# Edits to a nanobody against a SecDF P1 head subdomain protein

The starting design was a nanobody modelled with all three CDR loops against its target, a SecDF P1 head subdomain domain-containing protein from Alphaproteobacteria.

Starting nanobody: QVQLVESGGGSVQAGGSLRLSCVASGDLSSILWMGWFRQAPGKEREGVAALILDDGEAYYADSVKGRFTVSLDNAKNTVYLQMNSLKPEDTALYYCAAIDASGPYSSLSGGTLYWGQGTQVTVSA

Target: MRRLFGGVAVALAAASPLTAPAAAEPVWLEVSQAISGTDQRSGQAVVNFILTTAGREVFARFTAAHVGRRIDIRVDGKTWLRPVIQEPVNGGIGQIPVPTVEAGRVLARRLATEGARLEVEAVE

Predicted starting complex, target first:
Amino acid sequence: MRRLFGGVAVALAAASPLTAPAAAEPVWLEVSQAISGTDQRSGQAVVNFILTTAGREVFARFTAAHVGRRIDIRVDGKTWLRPVIQEPVNGGIGQIPVPTVEAGRVLARRLATEGARLEVEAVE
Amino acid sequence: QVQLVESGGGSVQAGGSLRLSCVASGDLSSILWMGWFRQAPGKEREGVAALILDDGEAYYADSVKGRFTVSLDNAKNTVYLQMNSLKPEDTALYYCAAIDASGPYSSLSGGTLYWGQGTQVTVSA
């Protein structure tokens, strides 16, 4: 009587490498507060915004991943800044230069509204 | 580098009209909006009107809405300010400005403002 040890042949399915397209997707940032202001020296109107804790963490990760890259900063699909990221941004605070005080008030009110879309995306 | 050259300033009586021009040259590929600022004697410089270059949306100071119109001629790289129903309080040095939003920032703030030399507008009663 011969005993055969049943070896379990583990068929390793060759997992195809998971390749996502390299296309950048917008990353949404949750805003806690936005306030319009003016730089007194130049008369430049600005909007200062503060991210929520969740938004700050998302932006810190995004900026850390894109040091040296140009990004778009958009509100409801309109680009307001296109900076080059010099270093990670961990404070969750930003400033948008705008052409008039009135534009700043409109933008700040929009950013403070629930459902506003502050987004960032790397520009390739 | 971006260069801005204003023209069209002058003297006019109240109720009159002027049209300012600002010709832009240099590398304009990263300019996000262009517009006009003014500074009256003894006052701080203020934004008057501007266009967002991507979509043509215009913004105005409350003091000039309905009287001033900003426009762009892309073929000539020229921004205009049509000023109607001029008042003595519109007397100021008017500057063209452009925002280069692609500057190297280490953090959150963005943009470099380019300025023209200014053109004088004087409105007499």

With each chain numbered sequentially, the binder's CDR1 and CDR2 covered target Trp80 and Pro99, with salt bridges to target Lys78. CDR3 reached target Phe59, Gln86 and Pro97.

All structures and outcomes were computed, and none was confirmed experimentally. Each trial modified the baseline, meaning the best design so far, and its edits were kept only if it improved on that design.

## Trial 1: phenylalanine in place of Leu32, Trp33 and Ser109, glutamate in place of Asp54

Binder Leu32 lay against target Trp80 and Leu81, and Trp33 against target Gln44, Val98 and Pro99; the other two made marginal contact. Predicted binding was far weaker. No reliable pose emerged, leaving the cause open.

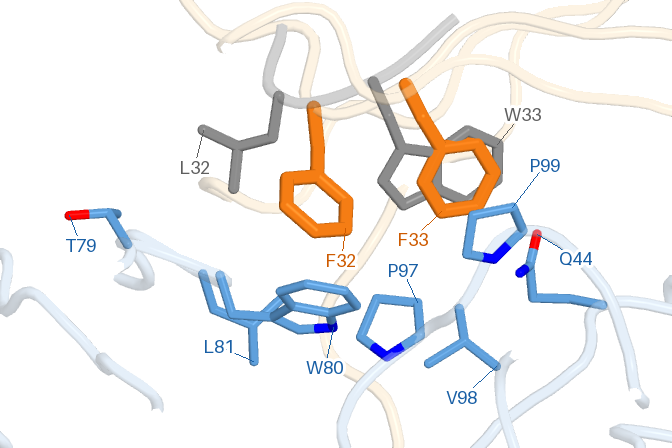
Phenylalanine (orange) in place of Leu32 and Trp33 (gray), with target residues including Trp80 and Pro99 (blue). Here and below, any dashes link polar atoms that lie close in one sampled model; the text counts only contacts that most of the models share.

## Trial 2: alanine in place of Ser29, phenylalanine in place of Trp33, threonine in place of Asp55, isoleucine in place of Leu108

Besides Trp33's packing, this involved Asp55's salt bridge to target Lys78 and Leu108's contacts with target Phe59, Ile93 and Gly94. Ser29 was peripheral. The modelled interaction became much weaker and the placement uncertain, perhaps through losses in both packing and charge pairing.

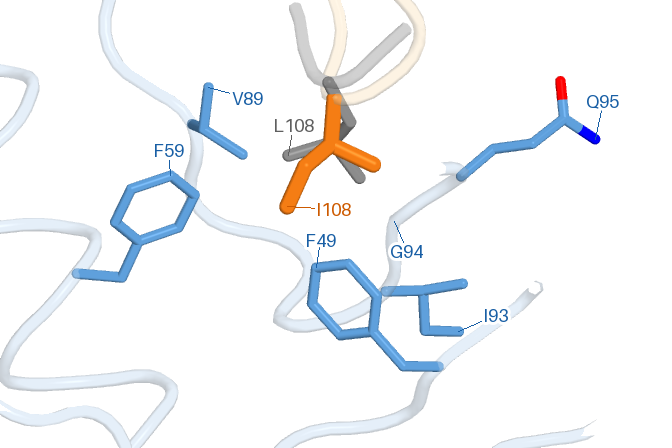
Isoleucine in place of Leu108, near target Phe59, Ile93 and Gly94.

## Trial 3: leucine in place of Glu57, methionine in place of Pro104

Glu57 paired with target Lys78, and Pro104 rested on target Gln86. The edits were predicted to destabilize the complex greatly. The pose was unresolved; losing either the charge or proline's rigidity could have mattered.

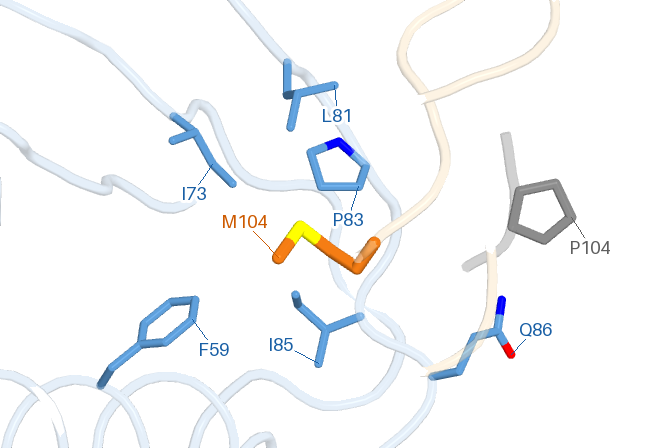
Methionine in place of Pro104, overlaid on the earlier pose near target Pro83 and Gln86.

## Trial 4: phenylalanine in place of Trp33 and Tyr105

Trp33 covered target Val98 and Pro99, whereas Tyr105 only grazed target Val84 to Gln86. Predicted binding weakened sharply, with no dependable pose. Shrinking the well-packed tryptophan seemed the likelier cause.

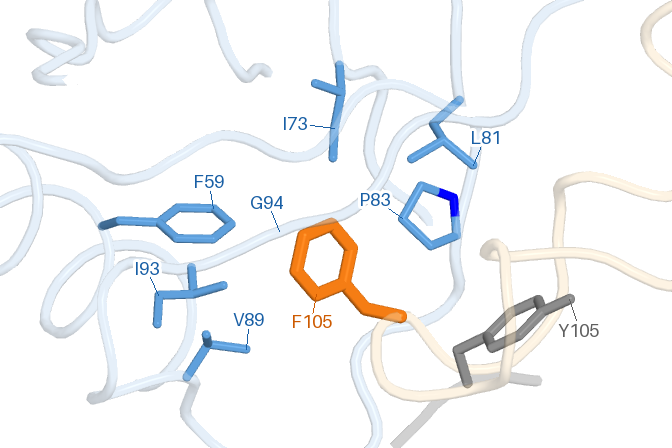
Phenylalanine in place of Tyr105, with target Phe59, Ile73 and Leu81.

## Trial 5: tryptophan in place of Tyr59, glutamate in place of Leu113

Tyr59 touched target Trp80, Pro99 and Ala103; Leu113 touched target Gln44. The modelled interaction got weaker. Glu113 kept its contact, but Trp59 traded target Trp80 for Val106, suggesting that the larger ring fitted less well.

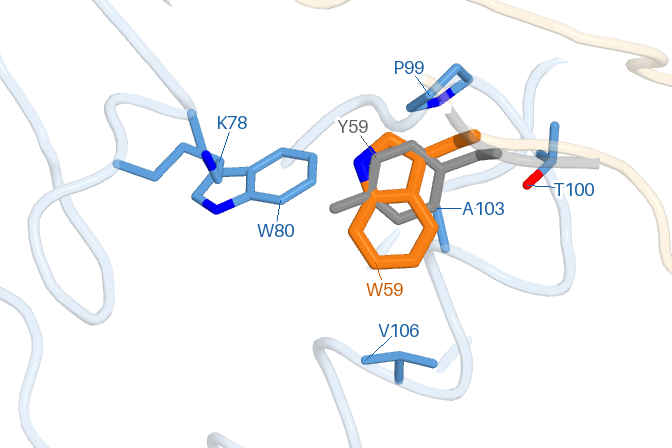
Tryptophan in place of Tyr59, near target Trp80, Ala103 and Val106.

## Trial 6: lysine in place of Trp33, threonine in place of Pro104

Trp33 sat on target Gln44, Val98 and Pro99, and Pro104 on target Gln86. Predicted binding was much weaker. The nanobody could not be placed reliably, and a charged lysine probably suited the largely nonpolar patch poorly.

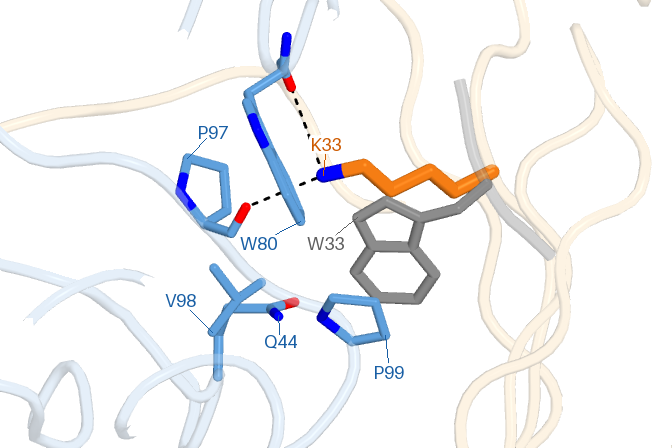
Lysine in place of Trp33, near target Gln44, Val98 and Pro99.

## Trial 7: tyrosine in place of Ile52, threonine in place of Ser107

Ile52 contacted target Trp80, while Ser107 brushed target Val89. The pair was predicted to stabilize the complex and entered the baseline. Tyr52 spanned target Lys78, Trp80 and Pro99, whereas Thr107 stayed marginal. The broad ring plausibly filled more space, although neither edit was tested alone.

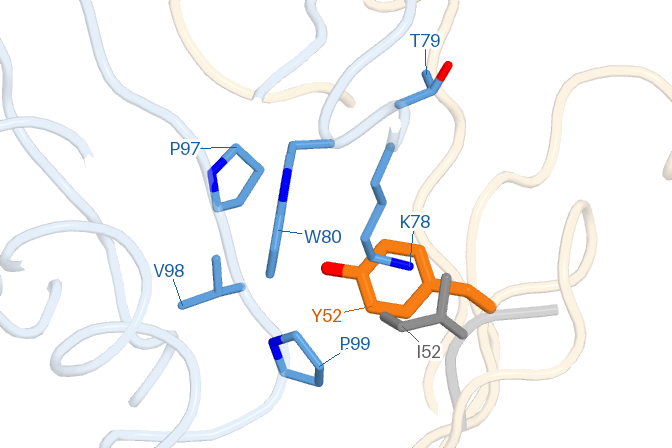
Tyrosine in place of Ile52, near target Lys78, Trp80 and Pro99.

## Trial 8: methionine in place of Tyr52, arginine in place of Leu113

Tyr52 lay across target Lys78, Trp80 and Pro99; Leu113 met target Gln44. Predicted binding weakened. The pose shifted, Met52 missed target Pro99, and Arg113 found no steady partner, so lost packing at either site may have been responsible.

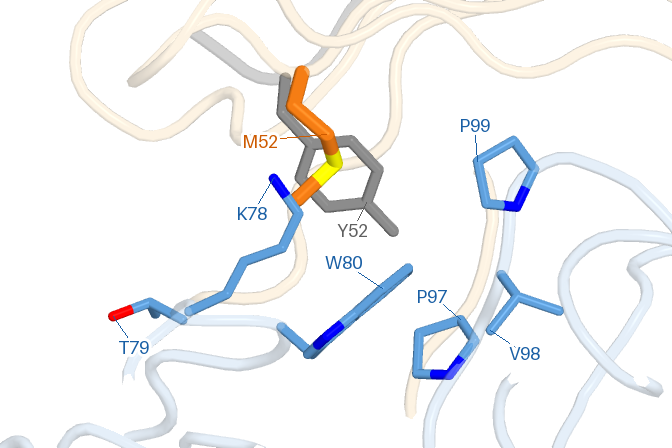
Methionine in place of Tyr52, near target Lys78, Trp80 and Pro99.

## Trial 9: phenylalanine in place of Leu32, glycine in place of Leu108

These leucines touched target Trp80 and Gly94, respectively. The modelled interaction got far weaker. Phe32 moved to target Thr79 and Arg82, and Gly108 formed a backbone hydrogen bond with target Gln95. Binder Trp33 and Tyr52 changed partners, possibly crowded by the new ring.

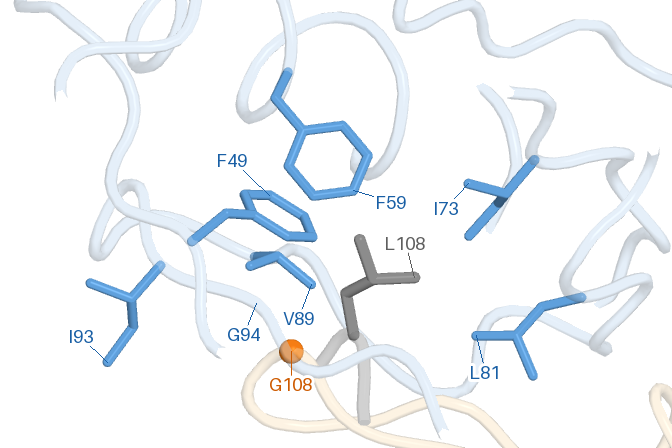
Glycine in place of Leu108, near target Phe59, Ile93 and Gly94.

## Trial 10: tyrosine in place of Trp33, leucine in place of Tyr52, phenylalanine in place of Tyr105, lysine in place of Leu113

Trp33 and Tyr52 shared target Pro99, Leu113 met target Gln44, and Tyr105 was scarcely engaged. A large destabilization was predicted. No trustworthy pose remained, perhaps because both rings against target Pro99 gave way to smaller side chains.

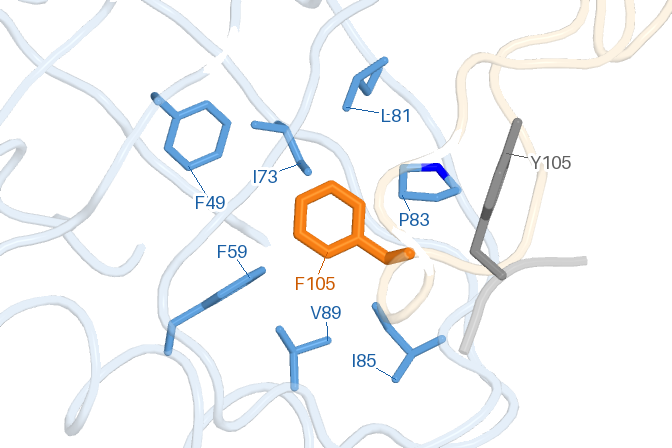
Phenylalanine in place of Tyr105, with target Phe49, Phe59 and Ile73.

## Trial 11: lysine in place of Tyr105, glutamate in place of Ser106

Tyr105 skimmed target Val84 to Glu87, and Ser106 leaned on target Glu87. Predicted binding was essentially unchanged, so the baseline stood. Lys105 grazed target Gln86 and Glu106 had no lasting contact, suggesting that the original side chains contributed little.

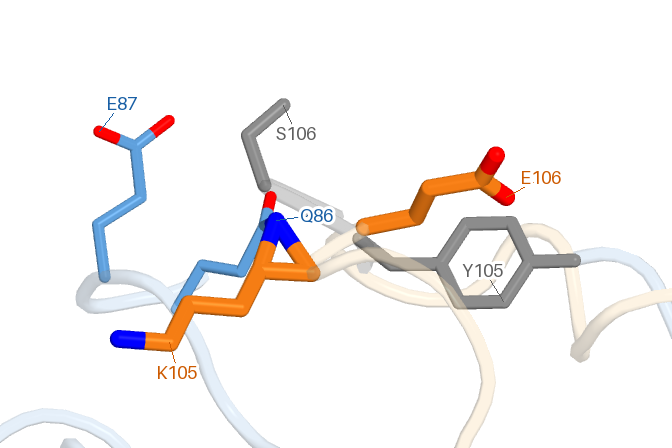
Lysine in place of Tyr105 and glutamate in place of Ser106, near target Gln86 and Glu87.

## Trial 12: methionine in place of Asp54, tryptophan in place of Gly111

Asp54 now formed a salt bridge with target Arg82; Gly111 had no steady partner. The modelled interaction weakened. Trp111 reached target Gln44, Leu81 and Pro97, but this apparently could not offset losing the bridge and Tyr52's packing on target Trp80 and Pro99.

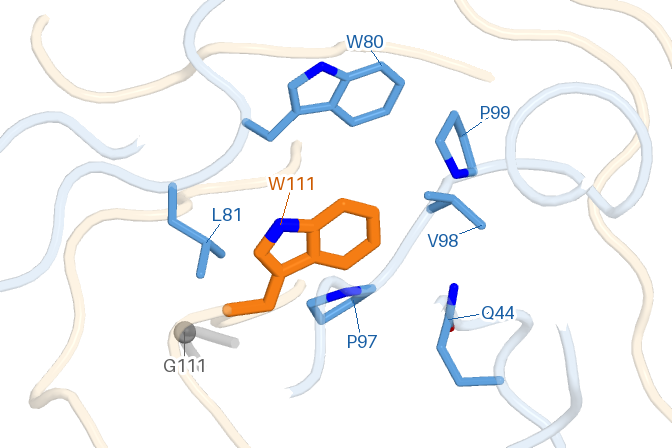
Tryptophan in place of Gly111, near target Gln44, Leu81 and Pro97.

## Trial 13: serine in place of Ala101 and Gly110, phenylalanine in place of Tyr105, glutamate in place of Leu108

Ala101 touched target Arg82 and Leu108 target Gly94; the others made glancing contact. Predicted binding grew stronger, and all four edits were kept.

Phe105 nestled among target Phe59, Ile73, Leu81, Pro83, Val89 and Gly94, with a backbone hydrogen bond to target Val84. Ser101 stayed on target Arg82, while Glu108 and Ser110 were peripheral. Lacking a hydroxyl probably helped the ring enter this nonpolar pocket. The same edit appeared in trials 4 and 10, but both also replaced Trp33.

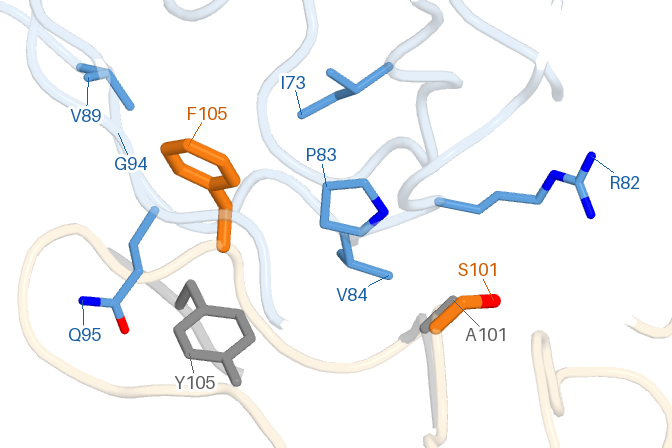
Phenylalanine in place of Tyr105 and serine in place of Ala101, near target Ile73, Arg82 and Val84.

## Trial 14: asparagine in place of Asp54, phenylalanine in place of Tyr59, lysine in place of Ser101, leucine in place of Pro104

Asp54 and Ser101 engaged target Arg82, Pro104 met target Gln86, and Tyr59 touched target Lys78, Trp80 and Ala103. The set was predicted to destabilize the complex severely. Binder Phe59 kept its partners, but the other three largely disengaged. Removing an acid and adding a lysine near target Arg82 was probably electrostatically unfavorable.

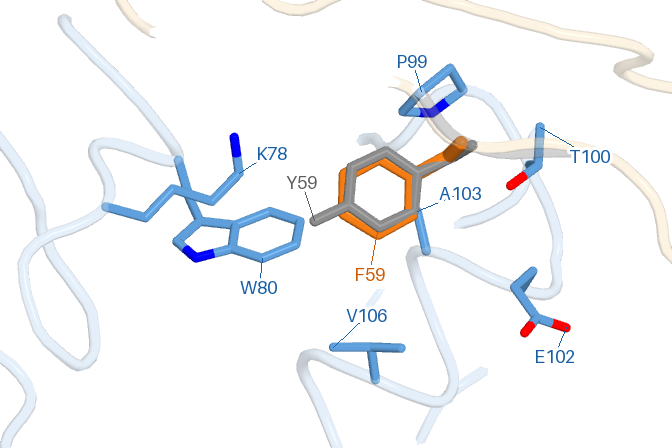
Phenylalanine in place of Tyr59, near target Lys78, Trp80 and Val106.

## Trial 15: isoleucine in place of Tyr52, glutamate in place of Asp54, leucine in place of Ile99, proline in place of Ser101

Tyr52 covered target Lys78, Trp80 and Pro99, Ile99 met target Pro97, and the others engaged target Arg82. Predicted binding came out weaker. Leu99 and Pro101 stayed in contact, but Ile52 reached only target Trp80 and Glu54 lost the salt bridge, suggesting that the acid's length mattered.

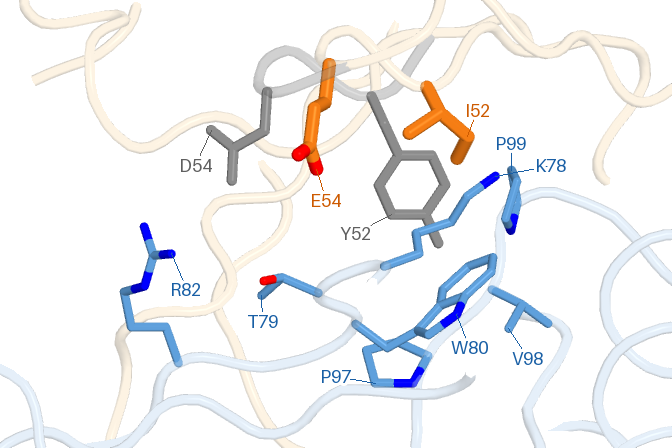
Isoleucine in place of Tyr52 and glutamate in place of Asp54, near target Trp80 and Arg82.

## Trial 16: threonine in place of Trp33, asparagine in place of Asp55, leucine in place of Tyr59, proline in place of Ser109

Trp33 rested on target Pro99, Asp55 and Tyr59 engaged target Lys78, and Ser109 brushed target Gln95. The modelled interaction became far weaker, without a credible pose. Losing two rings and a charge was a plausible cause.

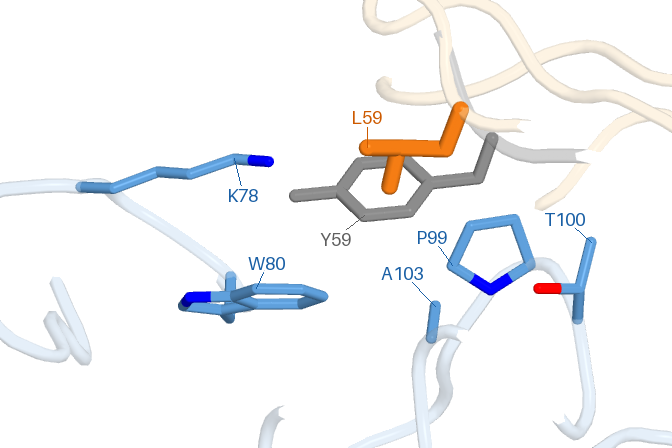
Leucine in place of Tyr59, near target Lys78, Trp80 and Ala103.

## Trial 17: leucine in place of Ile99, phenylalanine in place of Ser109

Ile99 lay on target Pro97, and Ser109 hardly reached target Gln95. The modelled interaction got stronger, and both edits joined the baseline. Leu99 kept its contact, while Phe109 covered target Asp39, Gln44 and Pro97 and hydrogen-bonded through its backbone to target Gln95. The added surface probably helped, though binder Leu28 and Leu53 also gained contact with target Phe5.

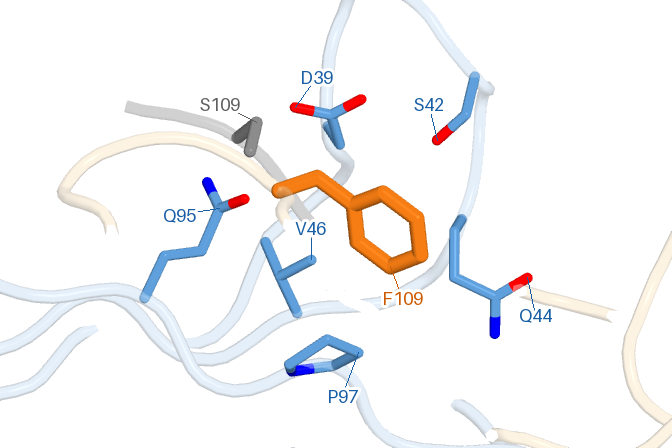
Phenylalanine in place of Ser109, near target Asp39, Gln44 and Pro97.

## Trial 18: alanine in place of Gly56, arginine in place of Tyr59, glutamine in place of Ser101, lysine in place of Pro104

Tyr59 touched target Lys78, Glu102, Ala103 and Val106. Ser101 and Pro104 met target Arg82 and Gln86, respectively, and Gly56 was free. Predicted binding was weaker. Arg59 gained a salt bridge to target Glu102 and Gln101 a hydrogen bond to target Arg70, but lost packing, including on target Phe5 and Trp80, may have outweighed them.

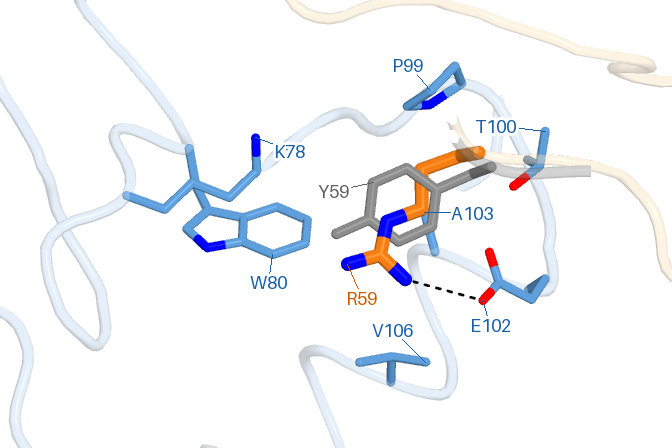
Arginine in place of Tyr59, near target Glu102, Ala103 and Val106.

## The resulting design

The trial 17 design was best overall, with far stronger predicted binding than the start. It carried the new residues Tyr52, Leu99, Ser101, Phe105, Thr107, Glu108, Phe109 and Ser110.

Final nanobody: QVQLVESGGGSVQAGGSLRLSCVASGDLSSILWMGWFRQAPGKEREGVAALYLDDGEAYYADSVKGRFTVSLDNAKNTVYLQMNSLKPEDTALYYCAALDSSGPFSTEFSGTLYWGQGTQVTVSA

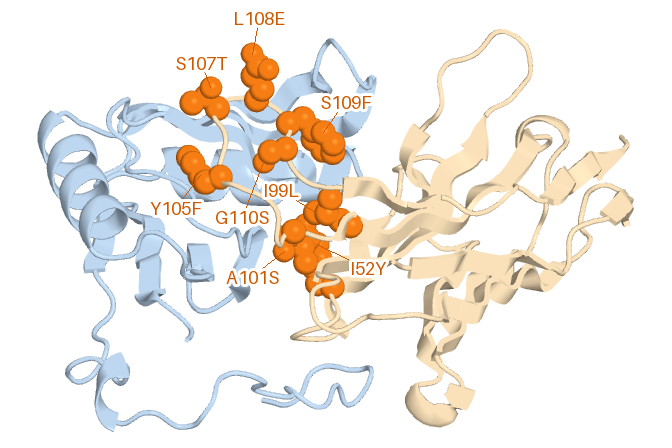
The final complex, with the target pale blue, the binder pale orange and the changed side chains as orange spheres.

## What the target wanted from a binder

The predictions favored aromatic side chains on the binder: Trp33 and Tyr52 around target Pro99, Tyr59 against the helix bearing target Ala103, Phe105 in the nonpolar pocket by target Phe59, and Phe109 over target Pro97. They also favored acids facing basic residues, with Asp54 at target Arg82, and Asp55 and Glu57 at target Lys78.

They argued against removing those acids or replacing Tyr59, Pro104 or especially Trp33, whose replacement always coincided with an unreliable pose. New contacts did not reliably compensate for disturbing established ones. Because every trial combined edits, these preferences for individual positions remained inferences.